# Designing a minibinder against sigma-32

The target is RNA polymerase factor sigma-32, which directs bacterial transcription to heat-shock genes. Its site is mostly helical and mixes aromatic and aliphatic side chains with histidines and charged residues.

Target sequence: MSQALVTANLPVPSVVGSLDAYISAVHRIPVLSQDEEQSLSRRYNEDEDLASAKKLVMSHLRFVVHVARGYSGYGLQLADLIQEGNIGLMKAVKRFDPDQGVRLVSFAVHWIRAEMHEFILRNWRIVKVATTKAQRKLFFNLRKSKKRLAG

Starting binder, 90 residues: MDIEKLFEELEPLFEKILDAYDNGESKEEIKKLLEEISKVFKKYGIPDEFEDQIEEYVDFMFRKAKGNRDVFENALLLYIKGPVNLHLNQ

Here is the predicted structure of the unmutated complex.
Amino acid sequence: MSQALVTANLPVPSVVGSLDAYISAVHRIPVLSQDEEQSLSRRYNEDEDLASAKKLVMSHLRFVVHVARGYSGYGLQLADLIQEGNIGLMKAVKRFDPDQGVRLVSFAVHWIRAEMHEFILRNWRIVKVATTKAQRKLFFNLRKSKKRLAG
Amino acid sequence: MDIEKLFEELEPLFEKILDAYDNGESKEEIKKLLEEISKVFKKYGIPDEFEDQIEEYVDFMFRKAKGNRDVFENALLLYIKGPVNLHLNQ
Repeated sequence: MSQALVTANLPVPSVVGSLDAYISAVHRIPVLSQDEEQSLSRRYNEDEDLASAKKLVMSHLRFVVHVARGYSGYGLQLADLIQEGNIGLMKAVKRFDPDQGVRLVSFAVHWIRAEMHEFILRNWRIVKVATTKAQRKLFFNLRKSKKRLAG
Repeated sequence: MDIEKLFEELEPLFEKILDAYDNGESKEEIKKLLEEISKVFKKYGIPDEFEDQIEEYVDFMFRKAKGNRDVFENALLLYIKGPVNLHLNQ
């Protein structure tokens, strides 16, 4: 592998300005086909083509936003969760094998969640907005009692 | 998907894992219980991207908890909360 600092110089996308503007911008970036994903991944893996890695990352930023929304309730800012998840996405792009028969999004969710979990557990006690009991109650009891349109 | 049945299957496993931690059971015993959660995820069509890395997540939970029961419980809750919320919010 080339010097990790060279591949690590791929800019980490960050939430600049309003969160709403960031979310709108990432949703305008086209979704990649499987063939496009494979081609870009091979160019990055074989040629260290940073432009290809950037396209892979940019096309999946919307997914990081989606995952981050699943971790509300700890008093942490959504923008901070997204930033940590973007780091996970970049780690996944660096490690993705396009020939293993899975899409990048399926592989990346592990890395994205791992970074978010690390961030939440590191910072959850500092903010002390949500107790362990409150988080457990919110997840199990409120969803259980709500009866979503399913019969 | 029957959300009520999903949580009826997940909550007892969540409690079993917490009991195992409280009783000082091994990482291997807790790993086996997380494998049962993965079976529930598969039954309800919830993507389980940690399935091949359950041992690593057990190591993570113990490393972060360092004997703190609340931290262990929150790490376990995050393990379940993320995939379930992601799937249900699609």

All structures and outcomes here come from computation rather than measurement. Each mutant is made from the template, the best design so far, and compared with it. Mutations always belong to the binder, and target residues are labelled as such.

## 1. K64M and N74M

The K64M/N74M mutant is predicted to bind about as strongly as the template. In helix 3, M64 gives up the lysine's salt bridge to target E118 but rests against target E118, L121 and R122. In helix 4, M74 trades hydrogen bonds to target Y74 and T132 for broader packing. Nonpolar contact may roughly repay the lost polar bonds. Neither mutation is kept.

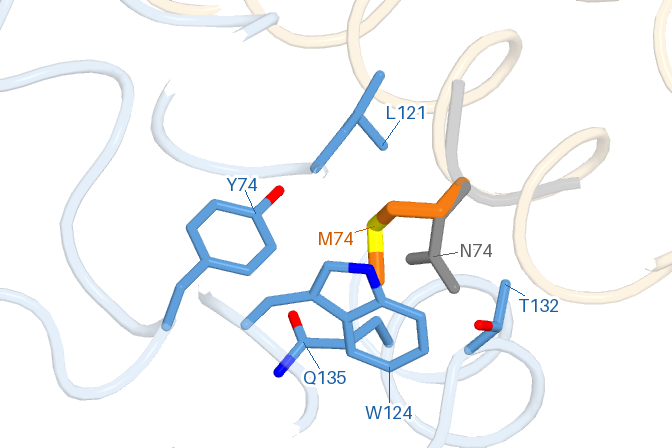
N74M, with the old side chain gray, the new one orange, and target Y74, L121, W124, T132 and Q135 blue. Only one of the repeated predictions is pictured each time, with dashes for its possible hydrogen bonds; some don't hold up in repeat predictions, and the text doesn't count them.

## 2. L18W and L78Y

If the binder takes on L18W and L78Y, its engagement with the target is expected to be severely impaired. L18 in helix 1 only grazes target R136, whereas L78 in helix 4 nestles among target Y71, Y74, H117, I120 and L121. The mutant cannot be placed reliably. Tyrosine may be too bulky for the leucine's niche, although the tryptophan could also be responsible.

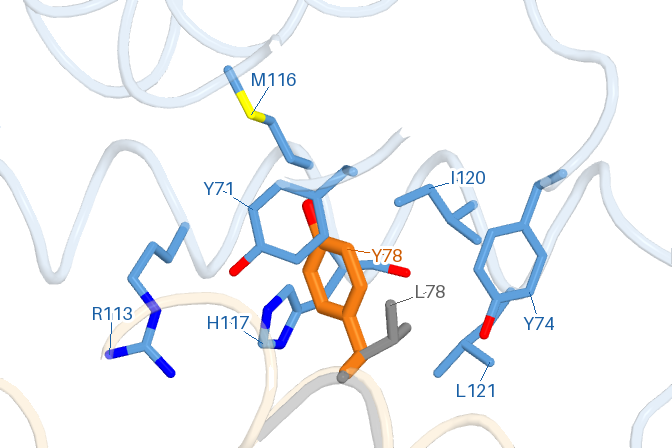
L78Y overlaid on the template's pose, near target Y71, Y74, H117, I120 and L121.

## 3. E11W and P83E

From what the model says, E11W with P83E likely diminishes binding greatly. In the template, E11 in helix 1 forms a salt bridge with target K144, and P83 in helix 4 lies against target R113. No dependable structure of the complex emerges. Tryptophan cannot keep that bridge, and replacing proline may reshape helix 4, but both explanations are inferences.

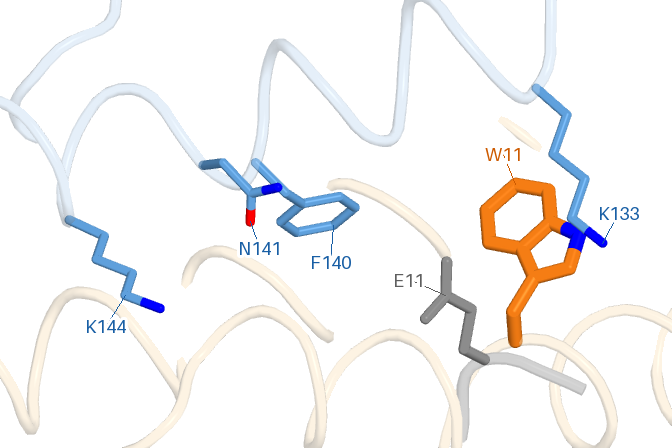
E11W with target K133, F140, N141 and K144.

## 4. P12K and E49Y

The P12K/E49Y mutant is predicted to bind less strongly. Position 12 in helix 1 has no lasting contact with either side chain. Loop residue E49 lies against target S106, V109 and H110, while Y49 merely brushes target V109. That lost packing is a plausible cause. Binder R69 also comes near target R136, bringing two positive charges together.

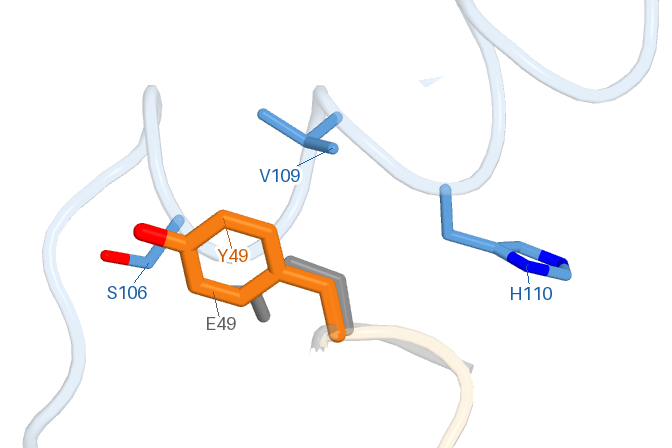
E49Y with target S106, V109 and H110.

## 5. Q53D and K64N

With Q53D and K64N, engagement is expected to be impaired. In the loop, D53 still touches target H110 but loses the glutamine's hydrogen bond to it. N64 stays against target L121 without the salt bridge to target E118. Both side chains are shorter, and each surrenders a polar bond, apparently with little in return.

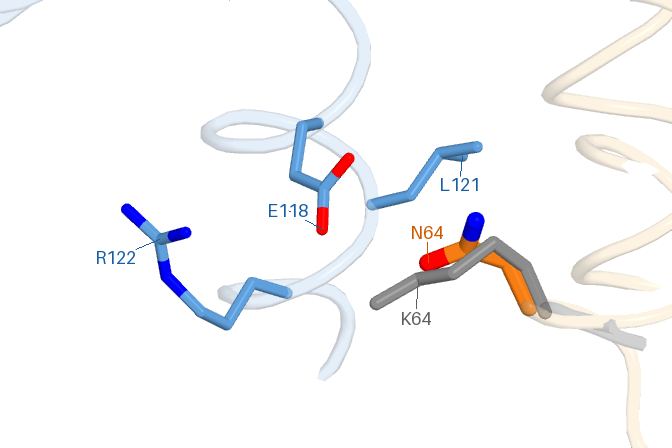
K64N with target E118, L121 and R122.

## 6. Y57E and K64M

According to the model, Y57E with K64M likely enhances binding greatly. The binder shifts on the target. In helix 3, E57 keeps the tyrosine's hydrogen bond to target H117 and adds one to target Y71. M64 leaves target E118 and settles against target Y74, I120, L121 and W124, a hydrophobic patch suited to a flexible, nonpolar side chain. Binder E49 gains a hydrogen bond to target H66 and a backbone hydrogen bond with target R113.

K64M brings no net gain alongside N74M in mutant 1, so the benefit may depend on E57 or on the pair. This mutant becomes the template.

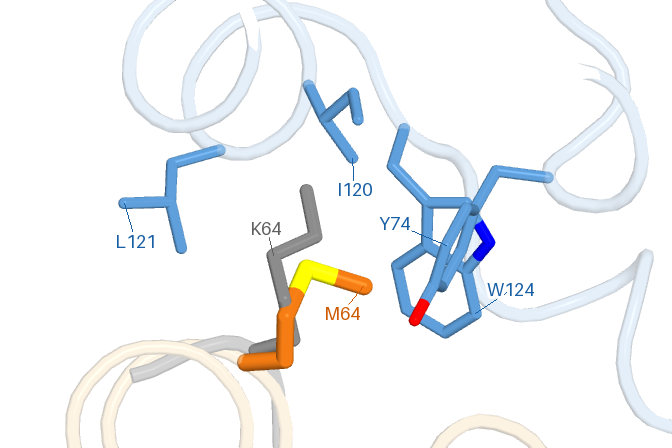
K64M, with the old binder overlaid on the new pose, beside target Y74, I120, L121 and W124.

## 7. E11K and M64T

The E11K/M64T mutant is predicted to bind far less strongly. Of the hydrophobic patch, the short T64 reaches only target L121. Reversing the charge at position 11 removes the salt bridge to target K144, and the bridge from binder E15 to target R136 also disappears. Poorer packing and poorer charge pairing may both contribute.

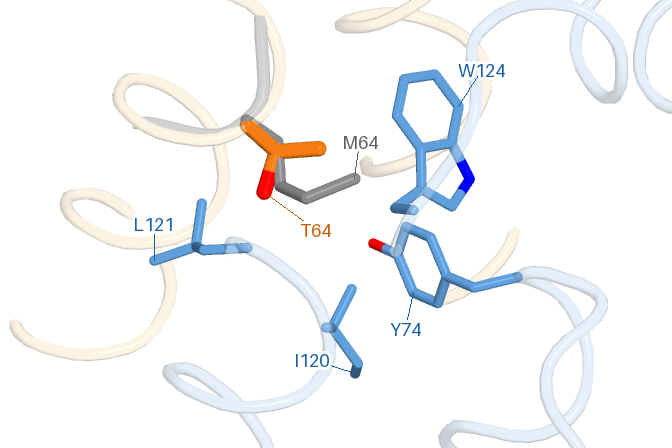
M64T with target Y74, I120, L121 and W124.

## 8. F60H and A75I

If the binder takes on F60H and A75I, its modelled engagement is impaired. F60 in helix 3 covers target Y74, H117, I120 and L121. In a shifted pose, the more polar H60 meets target A114 and hydrogen-bonds to target E118, while I75 in helix 4 reaches target H117 and L121. Binder E49 loses its hydrogen bonds. The new contacts seem a poor exchange for the old arrangement.

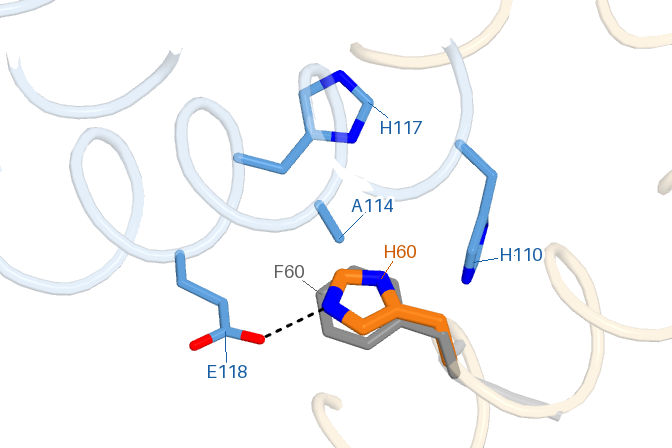
F60H, with the old binder overlaid on the new pose, beside target H110, A114, H117 and E118.

## 9. F7E and D52G

The model suggests that F7E with D52G enhances binding. F7 in helix 1 touches target F139, F140, R143 and K144, and E7 retains only the first of these. Loop position 52 skims target H110 before and after, and binder L86 gains contact with target R69.

These contacts do not readily explain the gain. Glutamate may suit the positively charged neighborhood, or glycine may relax the loop. Both mutations enter the template.

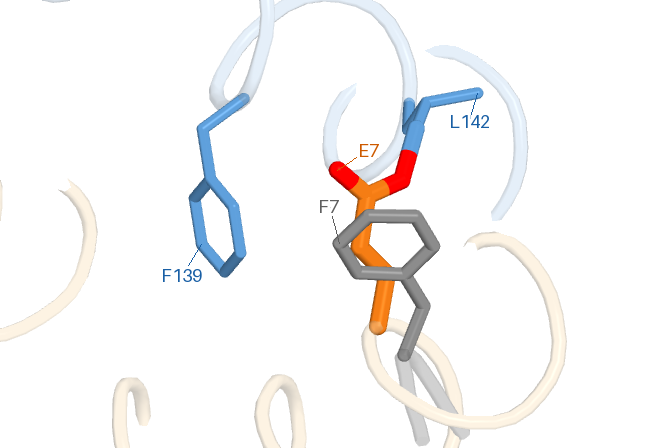
F7E, with the old binder overlaid on the new pose, beside target F139 and L142.

## 10. F60K and M64V

The F60K/M64V mutant is predicted to bind much less strongly. Together, F60 and M64 cover target Y74, H117, I120, L121 and W124, and without them the model finds no trustworthy placement. Lysine would bring a charge onto a largely nonpolar surface, and valine probably lacks the reach of methionine.

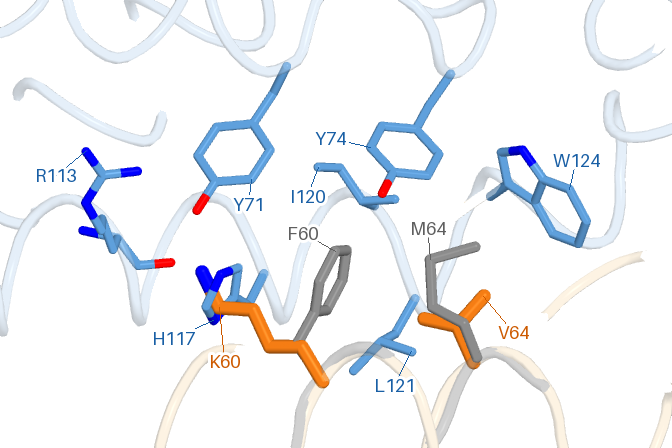
F60K and M64V overlaid on the template's pose, near target Y74, H117, I120, L121 and W124.

## 11. F14E and D70S

With F14E and D70S, engagement is expected to weaken. Neither F14 in helix 1 nor D70 in helix 4 touches the target consistently in the template, and S70 does not either. E14 forms a salt bridge with target R136, but the pose shifts and binder N74 loses contact with target T132. A new salt bridge evidently guarantees no gain; perhaps F14 helps hold the binder's own helices in place.

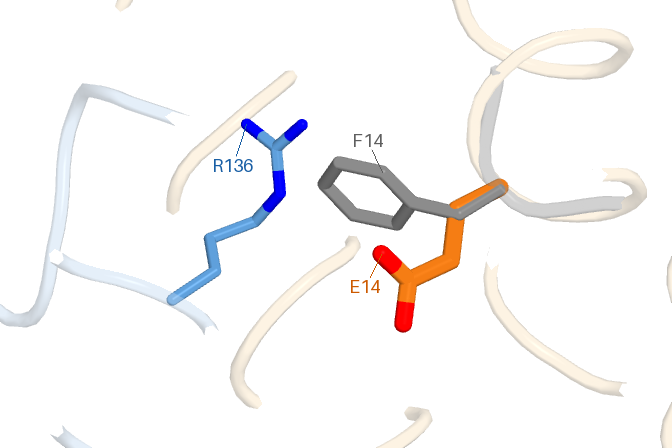
F14E, with the old binder overlaid on the new pose, beside target R136.

## 12. E8L and E57M

From what the model says, E8L with E57M likely diminishes binding sharply. E8 in helix 1 has no regular target partner. E57, however, hydrogen-bonds to target Y71 and H117 and, in the current template, forms a salt bridge with target R113. The mutant's pose is unresolved. Methionine cannot reproduce this polar network, making E57M the likelier cause, though it is not tested alone.

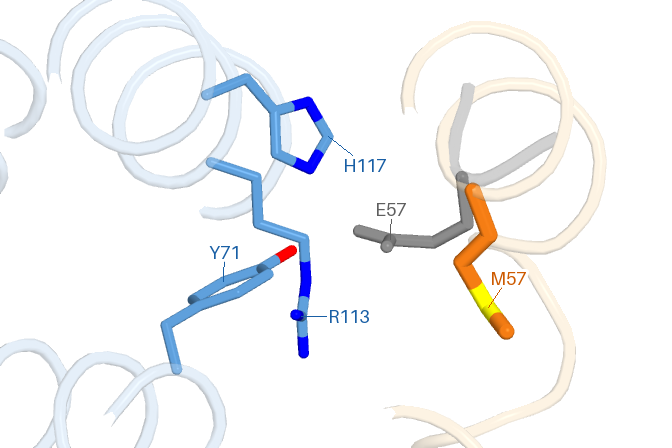
E57M overlaid on the template's pose, near target Y71, R113 and H117.

## 13. E7R and L78Y

The E7R/L78Y mutant is computed to bind far less strongly. R7 hydrogen-bonds to the backbone of target F139 but places a positive charge near target R143. Y78 keeps the leucine's contacts with target G73 and Y74 and adds a hydrogen bond to target Q135. Meanwhile, binder Q53 loses its packing against target V109 and H110. Repulsion and a loosened loop may outweigh the added bonds.

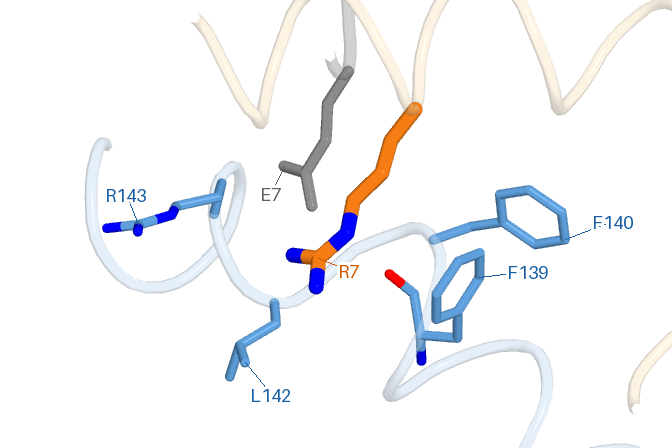
E7R with target F139, F140, L142 and R143.

## 14. E15A and Q53E

If the binder takes on E15A and Q53E, its engagement is predicted to be impaired. Position 15 in helix 1 has no persistent contact before or after. E53, like glutamine, lies against target V109, H110 and R113 and hydrogen-bonds to the histidine. The contacts leave the loss unexplained, although partly burying a charge could carry a cost.

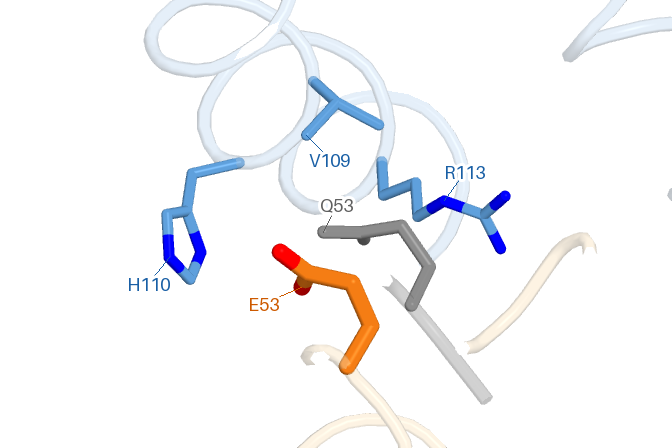
Q53E with target V109, H110 and R113.

## 15. Q53D and K81I

According to the model, Q53D with K81I likely diminishes binding greatly. D53 hydrogen-bonds to target H110 and gains a salt bridge to target R113, but loses the glutamine's packing against both and against target V109. In helix 4, I81 keeps contact with target F139 and adds target Q135. Aspartate may be too short to fill the glutamine's place, though removing the lysine could also matter.

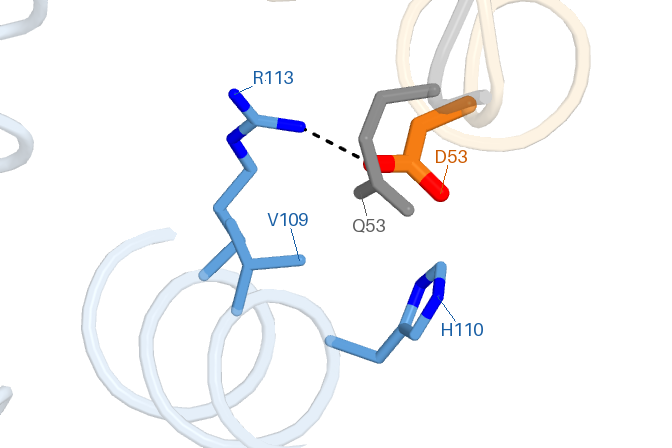
Q53D with target V109, H110 and R113.

## 16. Q53D and V71I

The Q53D/V71I mutant is predicted to bind less strongly. In helix 4, the larger I71 stays against target W124 and extends to target V129. D53, however, hardly reaches target H110, and binder E57 loses its packing against target Y71. The added hydrophobic contact seems insufficient to offset these losses.

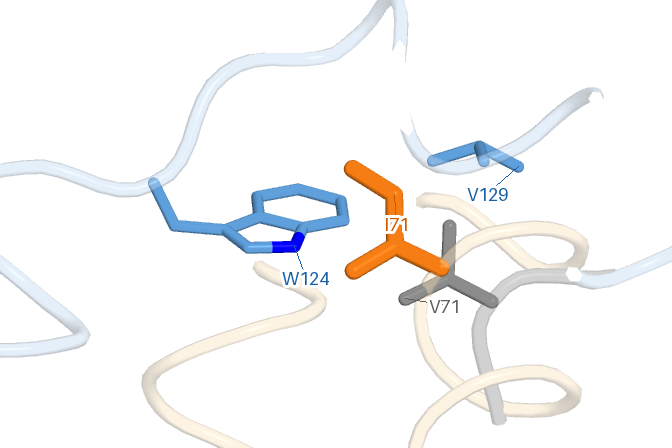
V71I with target W124 and V129.

## 17. E57Y and R63D

With E57Y and R63D, engagement is expected to be severely impaired. The restored tyrosine bonds to target H117 but lacks the glutamate's links to target Y71 and R113. In helix 3, R63 pairs with target E118 and touches target L121, whereas D63 holds neither, perhaps because the two acids repel. The pose shifts and binder E49 loses its hydrogen bonds. Several changes from mutant 6 are thus undone despite M64, suggesting that E57 helps set the pose.

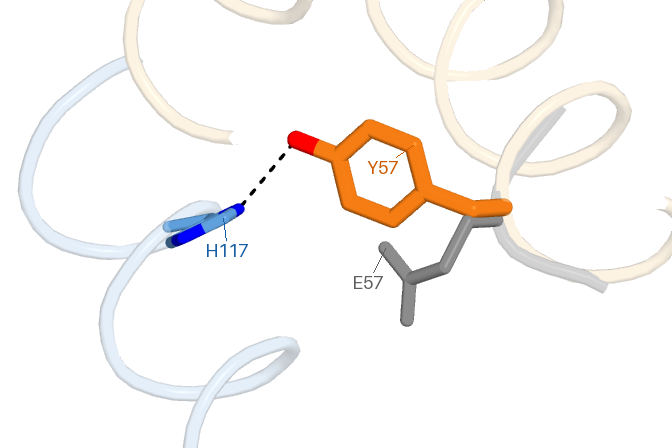
E57Y, with the old binder overlaid on the new pose, beside target H117.

## The final design and what the target favors

The best design is mutant 9, which carries F7E, D52G, Y57E and K64M. It is predicted to bind far more strongly than the starting binder, and its interface is modelled with confidence.

Final sequence: MDIEKLEEELEPLFEKILDAYDNGESKEEIKKLLEEISKVFKKYGIPDEFEGQIEEEVDFMFRMAKGNRDVFENALLLYIKGPVNLHLNQ

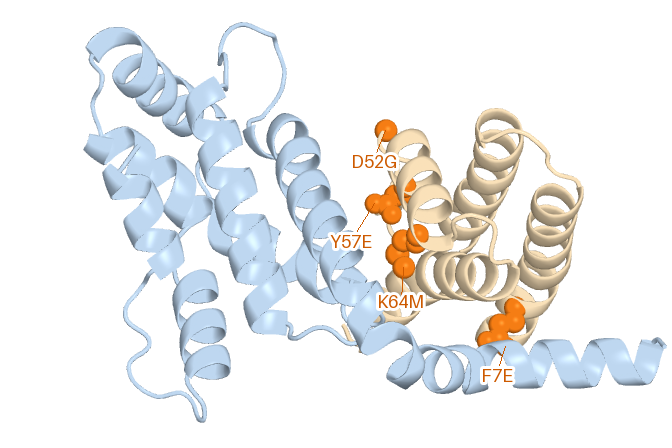
The final complex, with the target pale blue, the binder pale orange, and side chains that differ from the start as orange spheres.

Because every mutant carries paired mutations, preferences at single positions remain inferences. The predictions favor an interface centered on binder helix 3. Glutamate at 57 links target Y71, R113 and H117. Phenylalanine at 60 and methionine at 64 cover the patch formed by target Y74, I120, L121 and W124, while arginine at 63 pairs with target E118.

In the binder's loop, they favor glutamate at 49, bonding to target H66, and neutral glutamine at 53, against target V109, H110 and R113. Glutamate at 7 together with glycine at 52 is also favored, as is keeping glutamate at 11 and leucine at 78.

The predictions disfavor designs with an acid at 53, methionine or tyrosine at 57, polar or charged residues at 60, short side chains at 64, tyrosine at 78, or positive charges at 7 and 11 near target R143 and K144. In these models, an extra bond elsewhere does not make up for disturbing the central polar network and hydrophobic packing.